Q: The target is a yippee-like protein from flowering plants: MGRLFVITLEGSFYSCKYCKTHLALSKNTVSKTFHCRHGKAYLFDKVVNVTVGEKEERLMITGLHTVVDIFCVGCGSLVGWKYEAAHEESQKYKEGKFILERFKVLGPNGSNYMSSQEPQVGGSDADDA
The starting binder is a nanobody: QVQLVESGGGSVQAGGSLRLSCAASGRTPSIDRVAWFRQAPGKERENVAVIDWEIQEPYYAESVKGRFTISRDNAKNTVYLQMNSLKPEDTAVYYCAAQLNLREGNGNPPRKLYWGQGTQVTVSS

Predicted structure:
């Protein structure tokens, strides 16, 4: 029964590292300069096949945000977060958008992420607690 | 239980300086990320500055860039906010807030946000 409720993406997409469930089209990438604890995080305007956790306030490097964690529907793995609110006006462009932690997902064609090979630049801002 | 204690608030004339401190006590793993917030009467609480132990550049609100400096003293487990060129618009209660990275059971740090009780800053013209 499970896969009958899972959206299948066509083209270039990111998928869950564990169960390969499709998560986001590459064309829906808004920014690749975000960060999480394990390295790069990518901002998307649309992510599919996730469930959301409880709202919580989280102190990001650019200030206080209200977020929900997002979990792969296929395996329950934590794959990133969704911005519900940004408390600073300059950060409100993130509201309603999704972060996928690059370490938690496979890139197009199943490519793995090697965080030690990424630049150590802070990028635009976001980080999990 | 972590507790945050702010100090250094007070009254100064416009153009003056104050240095706020935020000290962590209790069960004290390293504080990994600290922010200063302020709330003026009748206004929403706003972020002023954020410092992280792993990310080199502190973050500052545009209204305070060039005037305020956030810094840390790891030996004292204390974060400071140096406030220079103060303006009447800086009058507010200042709060520090912290999130911890406790080396966690699975690399997932606690996400609980700890708040101090606030310290009043009043800048008169």
């Amino acid at each position: 029964m499970g896969r009958l409720f899972v959206i299948t993406l066509e083209g270039s997409f990111y998928s869950c590292k564990y169960c390969k469930t499709h998560l986001a089209l590459s064309k829906n990438t808004v920014s690749k300069t975000f960060h999480c604890r394990h390295g790069k995080a990518y901002l998307f305007d649309k992510v599919v096949n996730v469930t959301v956790g409880e709202k919580e306030e989280r102190l990001m490097i650019t200030g206080l945000h209200t977020v929900v964690d997002i979990f792969c529907v296929g395996c329950g793995s934590l794959v990133g977060w969704k911005y519900e609110a940004a408390h600073e006006e300059s950060q409100k462009y993130k509201e309603g958008k999704f972060i996928l932690e690059r370490f938690k997902v496979l890139g197009p064609n199943g490519s793995n992420y090697m965080s030690s090979q990424e630049p150590q630049v802070g990028g635009s801002d976001a980080d999990d607690a | 239980q972590v507790q945050l204690v702010e100090s250094g608030g007070g009254s100064v004339q416009a153009g003056g300086s104050l240095r706020l401190s935020c000290a962590a006590s209790g069960r004290t793993p390293s504080i990994d990320r600290v922010a200063w917030f302020r709330q003026a009467p009748g206004k929403e609480r706003e972020n002023v500055a954020v410092i992280d132990w792993e990310i080199q550049e502190p973050y500052y609100a545009e209204s305070v860039k060039g005037r305020f400096t956030i810094s840390r003293d790891n030996a004292k487990n204390t974060v400071y906010l140096q406030m220079n060129s103060l303006k009447p618009e800086d009058t507010a209660v200042y709060y520090c807030a912290a999130q911890l990275n406790l080396r966690e059971g699975n690399g997932n740090p606690p996400r609980k946000l700890y708040w101090g009780q606030g310290t009043q800053v009043t800048v008169s013209s």
How does it sit?

A: Structures and binding outcomes here are all computed, not measured. Numbering runs sequentially along each chain, without an antibody scheme. The binder's R33, A35, F37, Q99 and L113 surround target L59, with R33 and Q99 hydrogen-bonding to its backbone. Binder V50, I55 and Y59 cover target I61, and binder R111 forms salt bridges with target E56 and D69. This design is the first reference. Mutated positions always belong to the binder, and the residues they touch to the target.

Q: The first round changes G to Q at position 107 and N to Y at 108, CDR3 sites without steady contacts. True or false: the variant is predicted to outperform the reference.

A: False, the two roughly tie, and the reference stays. The binder repositions, Y108 meets L78, and binder R33 and R111 reach D125, for no apparent net gain.

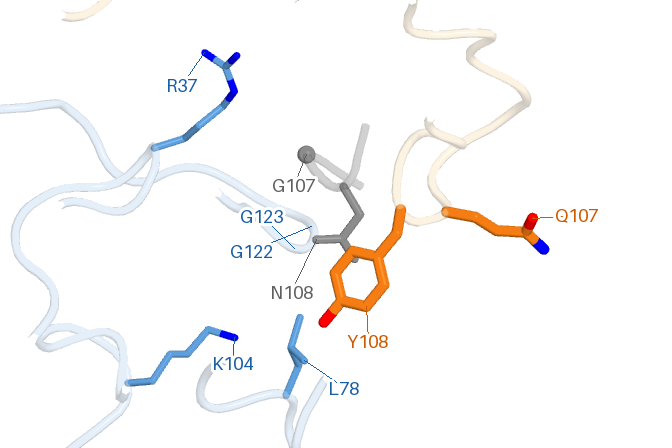
N108Y and G107Q near target R37 and L78, with old side chains gray, new ones orange and target residues blue. Throughout, dashed lines are the polar contacts of just the one model drawn; the text follows the consensus of the predictions, so the two can differ.

Q: Next come I to S at 55, which rests on I61, and R to N at 111, which pairs with E56 and D69. Is predicted binding tighter or looser?

A: Neither; it about matches the reference, which stays. In an altered pose, S55 has no steady partner and N111 only grazes E56. Those salt bridges seem dispensable here.

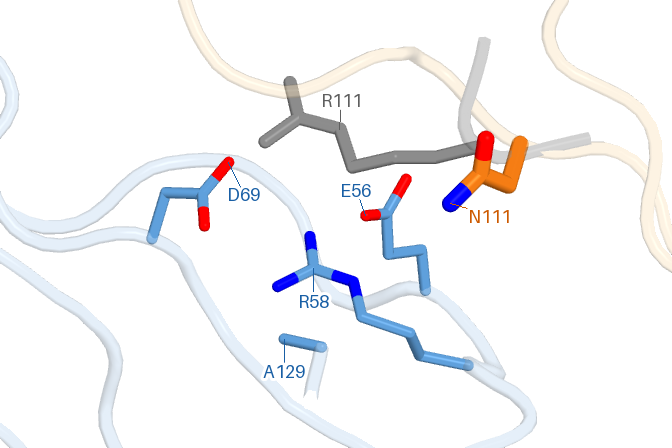
R111N with target E56, R58 and D69.

Q: Rate R to K at 33, the CDR1 residue against L59, M60 and I61, together with P to R at 110, which has no steady contact.

A: Beneficial, the model suggests, and this becomes the reference. The binder resettles: K33 keeps L59 and M60, though near the like-charged R37, R110 brushes E56, and binder V50 gains L59. A better fit around L59 may help, but neither mutation is tested alone.

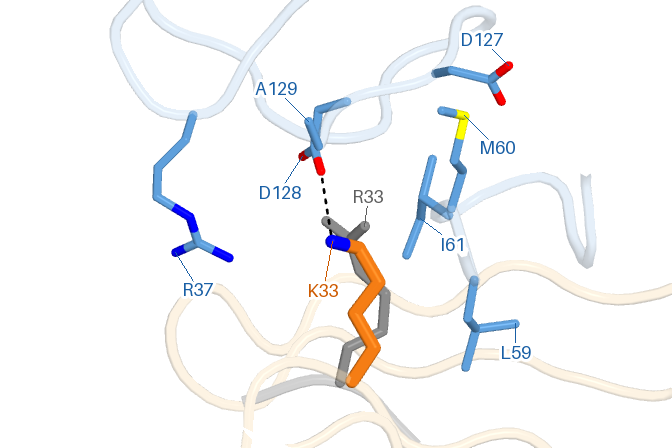
R33K with target R37, L59, M60 and I61.

Q: Now K to D at 33 and A to I at 35, both touching L59. Would this outperform the reference?

A: No, it is predicted to underperform badly, with no reliable placement. Aspartate lacks lysine's long, greasy stem, and isoleucine may crowd L59.

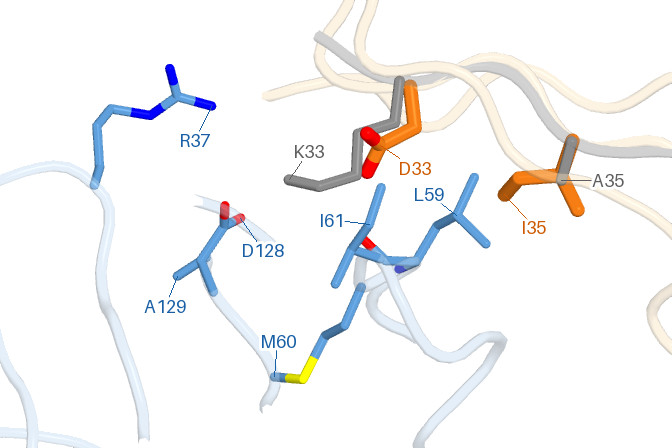
K33D and A35I, laid onto the earlier pose, with target L59, M60 and I61.

Q: Take Q to F at 99, which hydrogen-bonds to the L59 backbone, and R to N at 111, now near R58. Tighter or looser?

A: Far looser, by prediction, and no dependable pose emerges. Phenylalanine cannot make that side-chain hydrogen bond, and N111 was tolerated earlier, so suspicion falls on position 99.

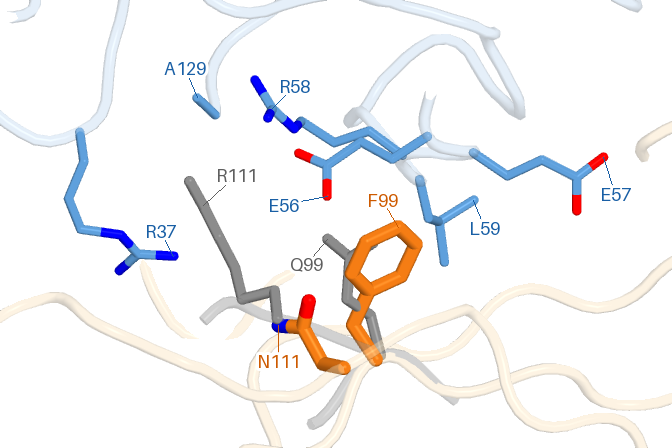
R111N and Q99F, laid onto the earlier pose, with target E56, R58 and L59.

Q: Rate D to N at 32, R to D at 111 and L to A at 113. The originals respectively pair with R37, sit near R58 and touch L59.

A: Very harmful, the model indicates, and it cannot place the binder confidently. Losing both a salt bridge and some cover for L59 could explain that.

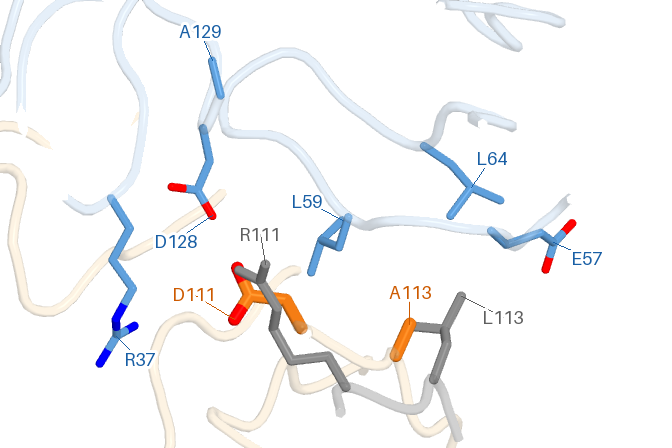
R111D and L113A with target R37, E57, L59 and L64.

Q: Then V to W at 50, against L59 and I61, and A to V at 97, which skims L59. True or false: this would beat the reference.

A: False, it is expected to underperform. W50 keeps both partners, but V97 has none and the binder moves. Despite new contacts with L78 and E57, binder K33 loses M60 and binder N47 loses E88. Tryptophan's bulk may displace it.

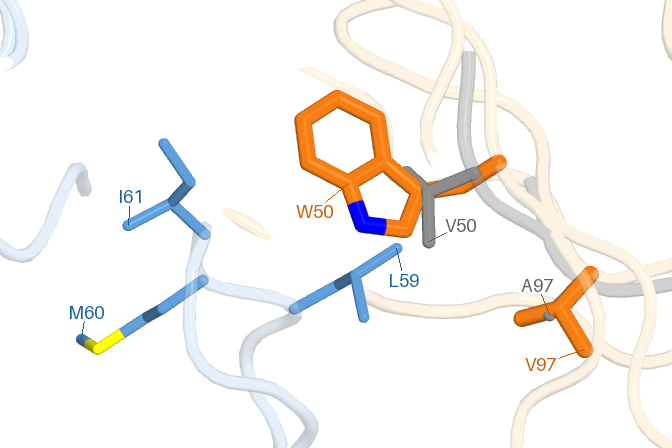
V50W and A97V with target L59, M60 and I61, the old binder laid onto the new pose.

Q: What about K to Y at 33, I to V at 51 and R to G at 111? The originals lie against L59 and M60, lightly on I61, and near R58, respectively. Tighter or looser?

A: Much looser in the prediction, without a trustworthy pose. A rigid ring may fit poorly where flexible lysine lies, though any of the three could contribute.

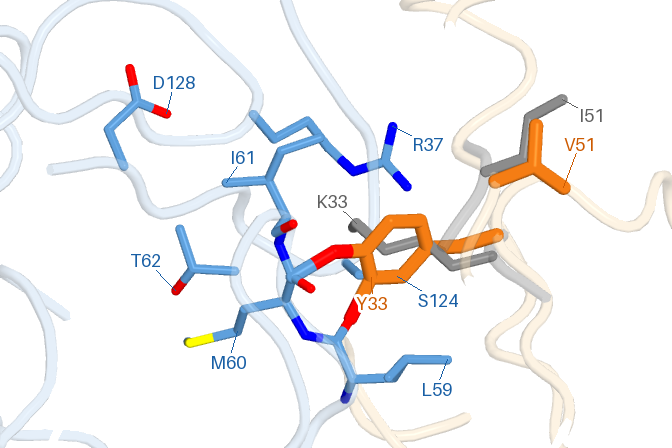
K33Y and I51V with target L59, M60 and I61.

Q: Rate A to D at 35, against L59, with R to Y at 111, near R58.

A: Strongly harmful, most likely; the model finds no convincing placement. Burying a charge against leucine is a plausible cost.

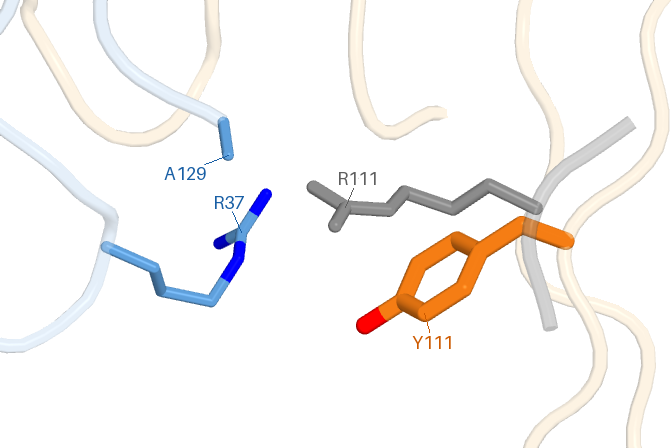
R111Y, laid onto the earlier pose, with target R37 and A129.

Q: Now I to R at 55, currently touching G122; A to Y at 97, skimming L59; and N to I at 101, without a steady partner. Would this outperform the reference?

A: Yes, it is predicted to, and all three carry forward. Y97 lies against L59 and L64 and hydrogen-bonds to E57, while R55 and I101 make only glancing contacts, including R37. Binder R111 regains E56, though binder V50 and L113 leave L59. Tyrosine plausibly fills space that alanine left empty, but its share is not isolated.

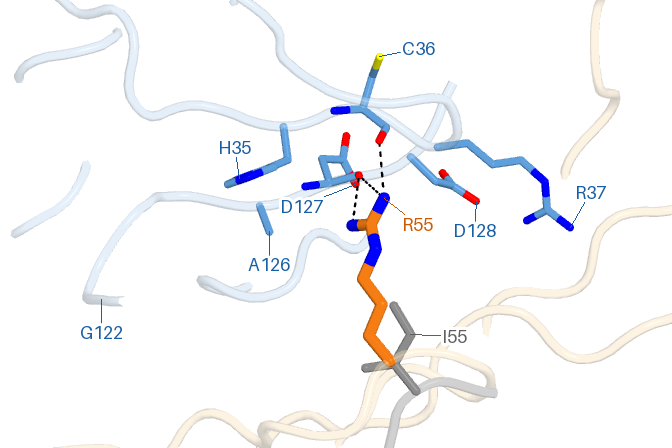
I55R with target H35, C36, R37, A126 and D127.

Q: Next are V to Y at 50, on I61; Y to W at 97, on E57, L59 and L64; and R to N at 111, paired with E56. Tighter or looser?

A: Far looser, as modelled, with no credible pose. Two larger side chains may overfill the interface, while tyrosine's hydroxyl and the salt bridge disappear.

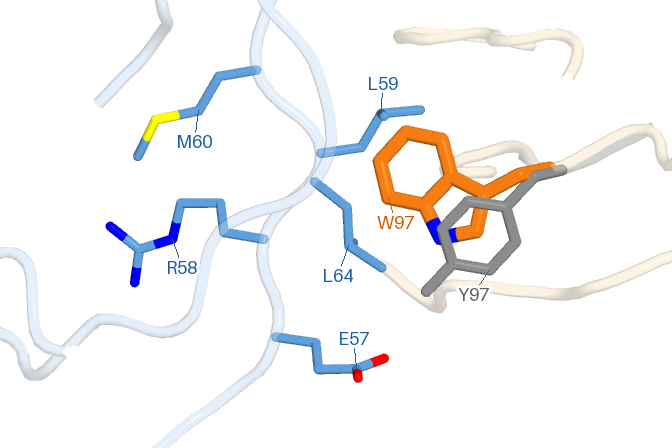
Y97W, laid onto the earlier pose, with target E57, L59 and L64.

Q: Rate V to N at 50, on I61, with E to I at 104, which has no steady contact.

A: Very harmful, by prediction. N50 meets L59 instead and I104 finds no partner. The binder slides, its K33 losing M60, its A35 losing L59 and its N47 losing the hydrogen bond to E88. Polar asparagine probably suits this greasy patch poorly.

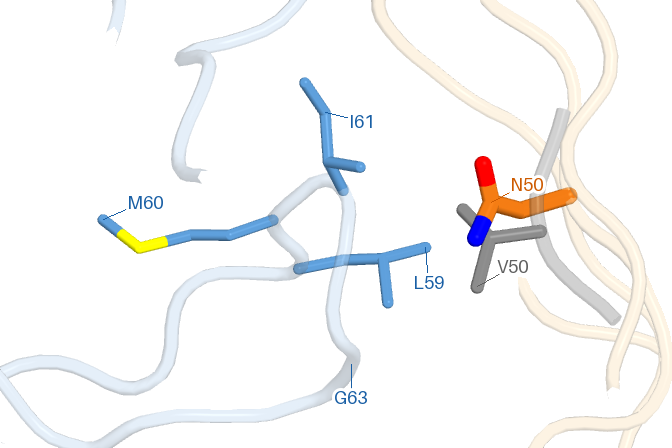
V50N with target L59, M60 and I61.

Q: Consider N to Q at 108, now against L78, and R to A at 111, paired with E56. True or false: this would outperform the reference.

A: False, it is expected to fall far short, and its placement is uncertain. The E56 salt bridge may matter more in this design than at the start, although Q108 could share the blame.

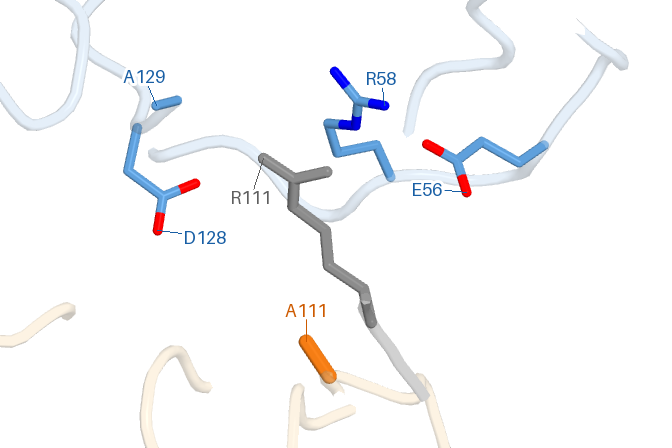
R111A, laid onto the earlier pose, with target E56 and R58.

Q: How about P to L at 29, without steady contacts, and Y to H at 59, in CDR2 against I61 and T62? Tighter or looser?

A: Tighter, the model predicts, making this the reference. H59 keeps the same partners and L29 gains none, so the contacts do not explain the improvement.

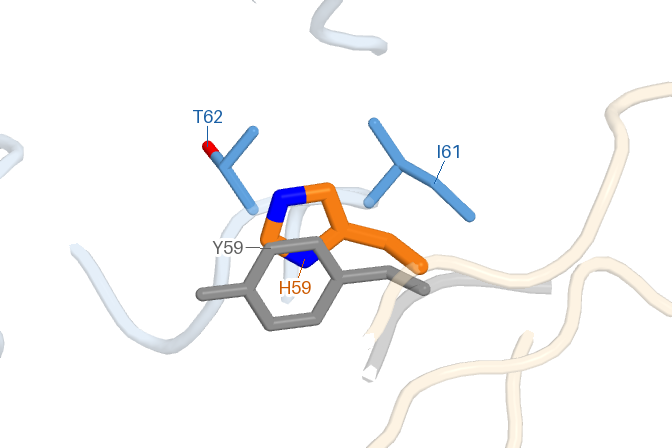
Y59H with target I61 and T62.

Q: Rate A to L at 35, on L59; R to W at 55, grazing R37; and G to K at 107, without a steady partner.

A: Severely harmful, most likely, and the model settles on no clear pose. As with the earlier replacements, position 35 may lack room for more than alanine.

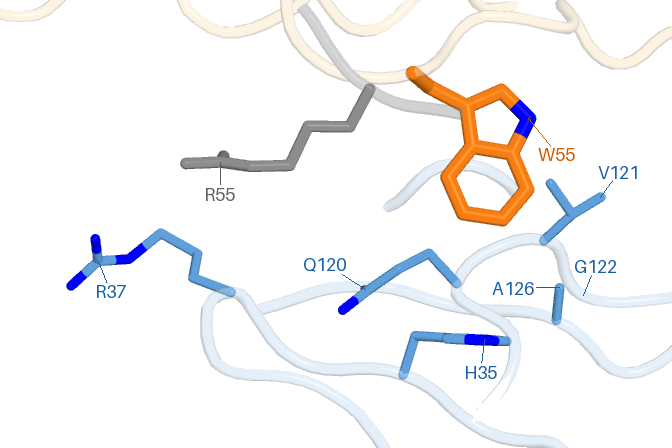
R55W, laid onto the earlier pose, with target H35, R37 and A126.

Q: Then K to A at 33, which now spans L59, M60 and I61 and pairs with D128, and E to S at 104, which lacks steady contacts. Would this beat the reference?

A: No, it is predicted to do far worse. A33 retains only L59, and S104 has no partner. Binder D32 reaches G123 and binder Q99 reaches R58, but that apparently cannot replace lysine's reach and charge.

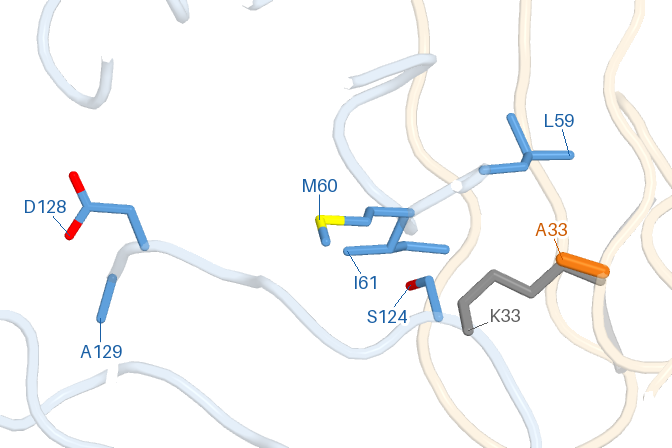
K33A with target L59, M60, I61 and D128.

Q: Take Q to Y at 99, hydrogen-bonded to the L59 backbone, and E to V at 104, without steady contacts. Tighter or looser?

A: Much looser, by prediction, with no reliable pose. Like phenylalanine, tyrosine probably cannot reproduce glutamine's backbone bond. However, every variant replacing E104 also loses, so an indirect role for it remains possible.

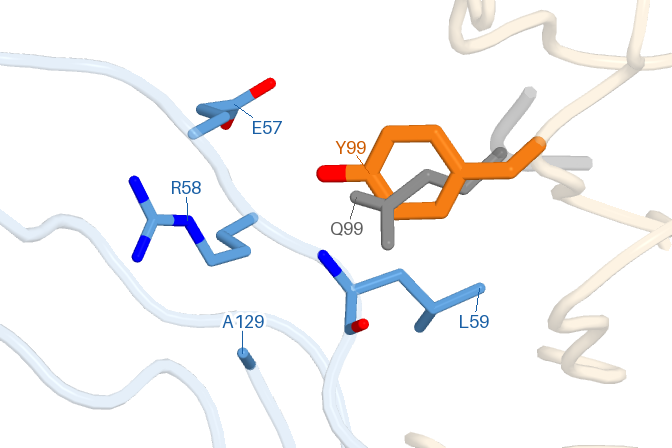
Q99Y, laid onto the earlier pose, with target E57, R58 and L59.

Q: Which design comes out best?

A: The one combining P29L, R33K, I55R, Y59H, A97Y, N101I and P110R. It is predicted to bind far better than the start, with moderate confidence in its interface.
Its sequence: QVQLVESGGGSVQAGGSLRLSCAASGRTLSIDKVAWFRQAPGKERENVAVIDWERQEPHYAESVKGRFTISRDNAKNTVYLQMNSLKPEDTAVYYCYAQLILREGNGNPRRKLYWGQGTQVTVSS

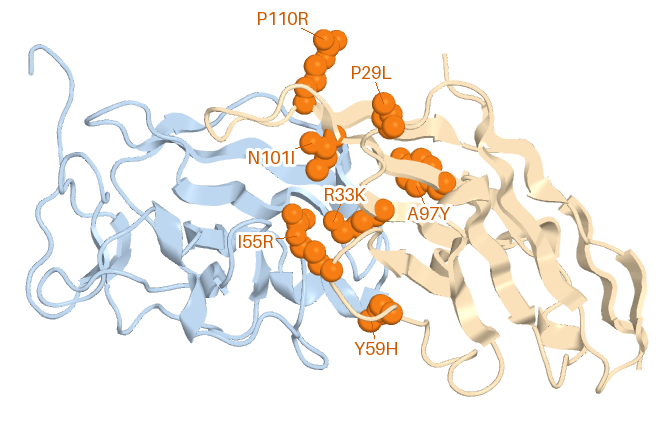
The final complex, target pale blue and binder pale orange, with side chains that differ from the start as orange spheres.

Q: What does this target want from a binder?

A: The predictions favor close cover of its hydrophobic L59, M60, I61 and L64. On the binder, that means small alanine at 35, compact nonpolar valine at 50, and aromatic F37 and Y97 over the two leucines. Position 33 suits a long, positive side chain, with lysine crossing the patch to target D128, and position 99 suits glutamine bonding to the target backbone. At the edges, binder H59 covers target I61 and T62, binder N47 holds target E88, and binder R111 pairs with target E56.

The predictions disfavor bulk or charge at 35, large rings or asparagine at 50, aromatics at 99, short or aromatic residues at 33 and, in the later designs, losing R111. Because the mutations always come in groups, each single-position preference remains an inference.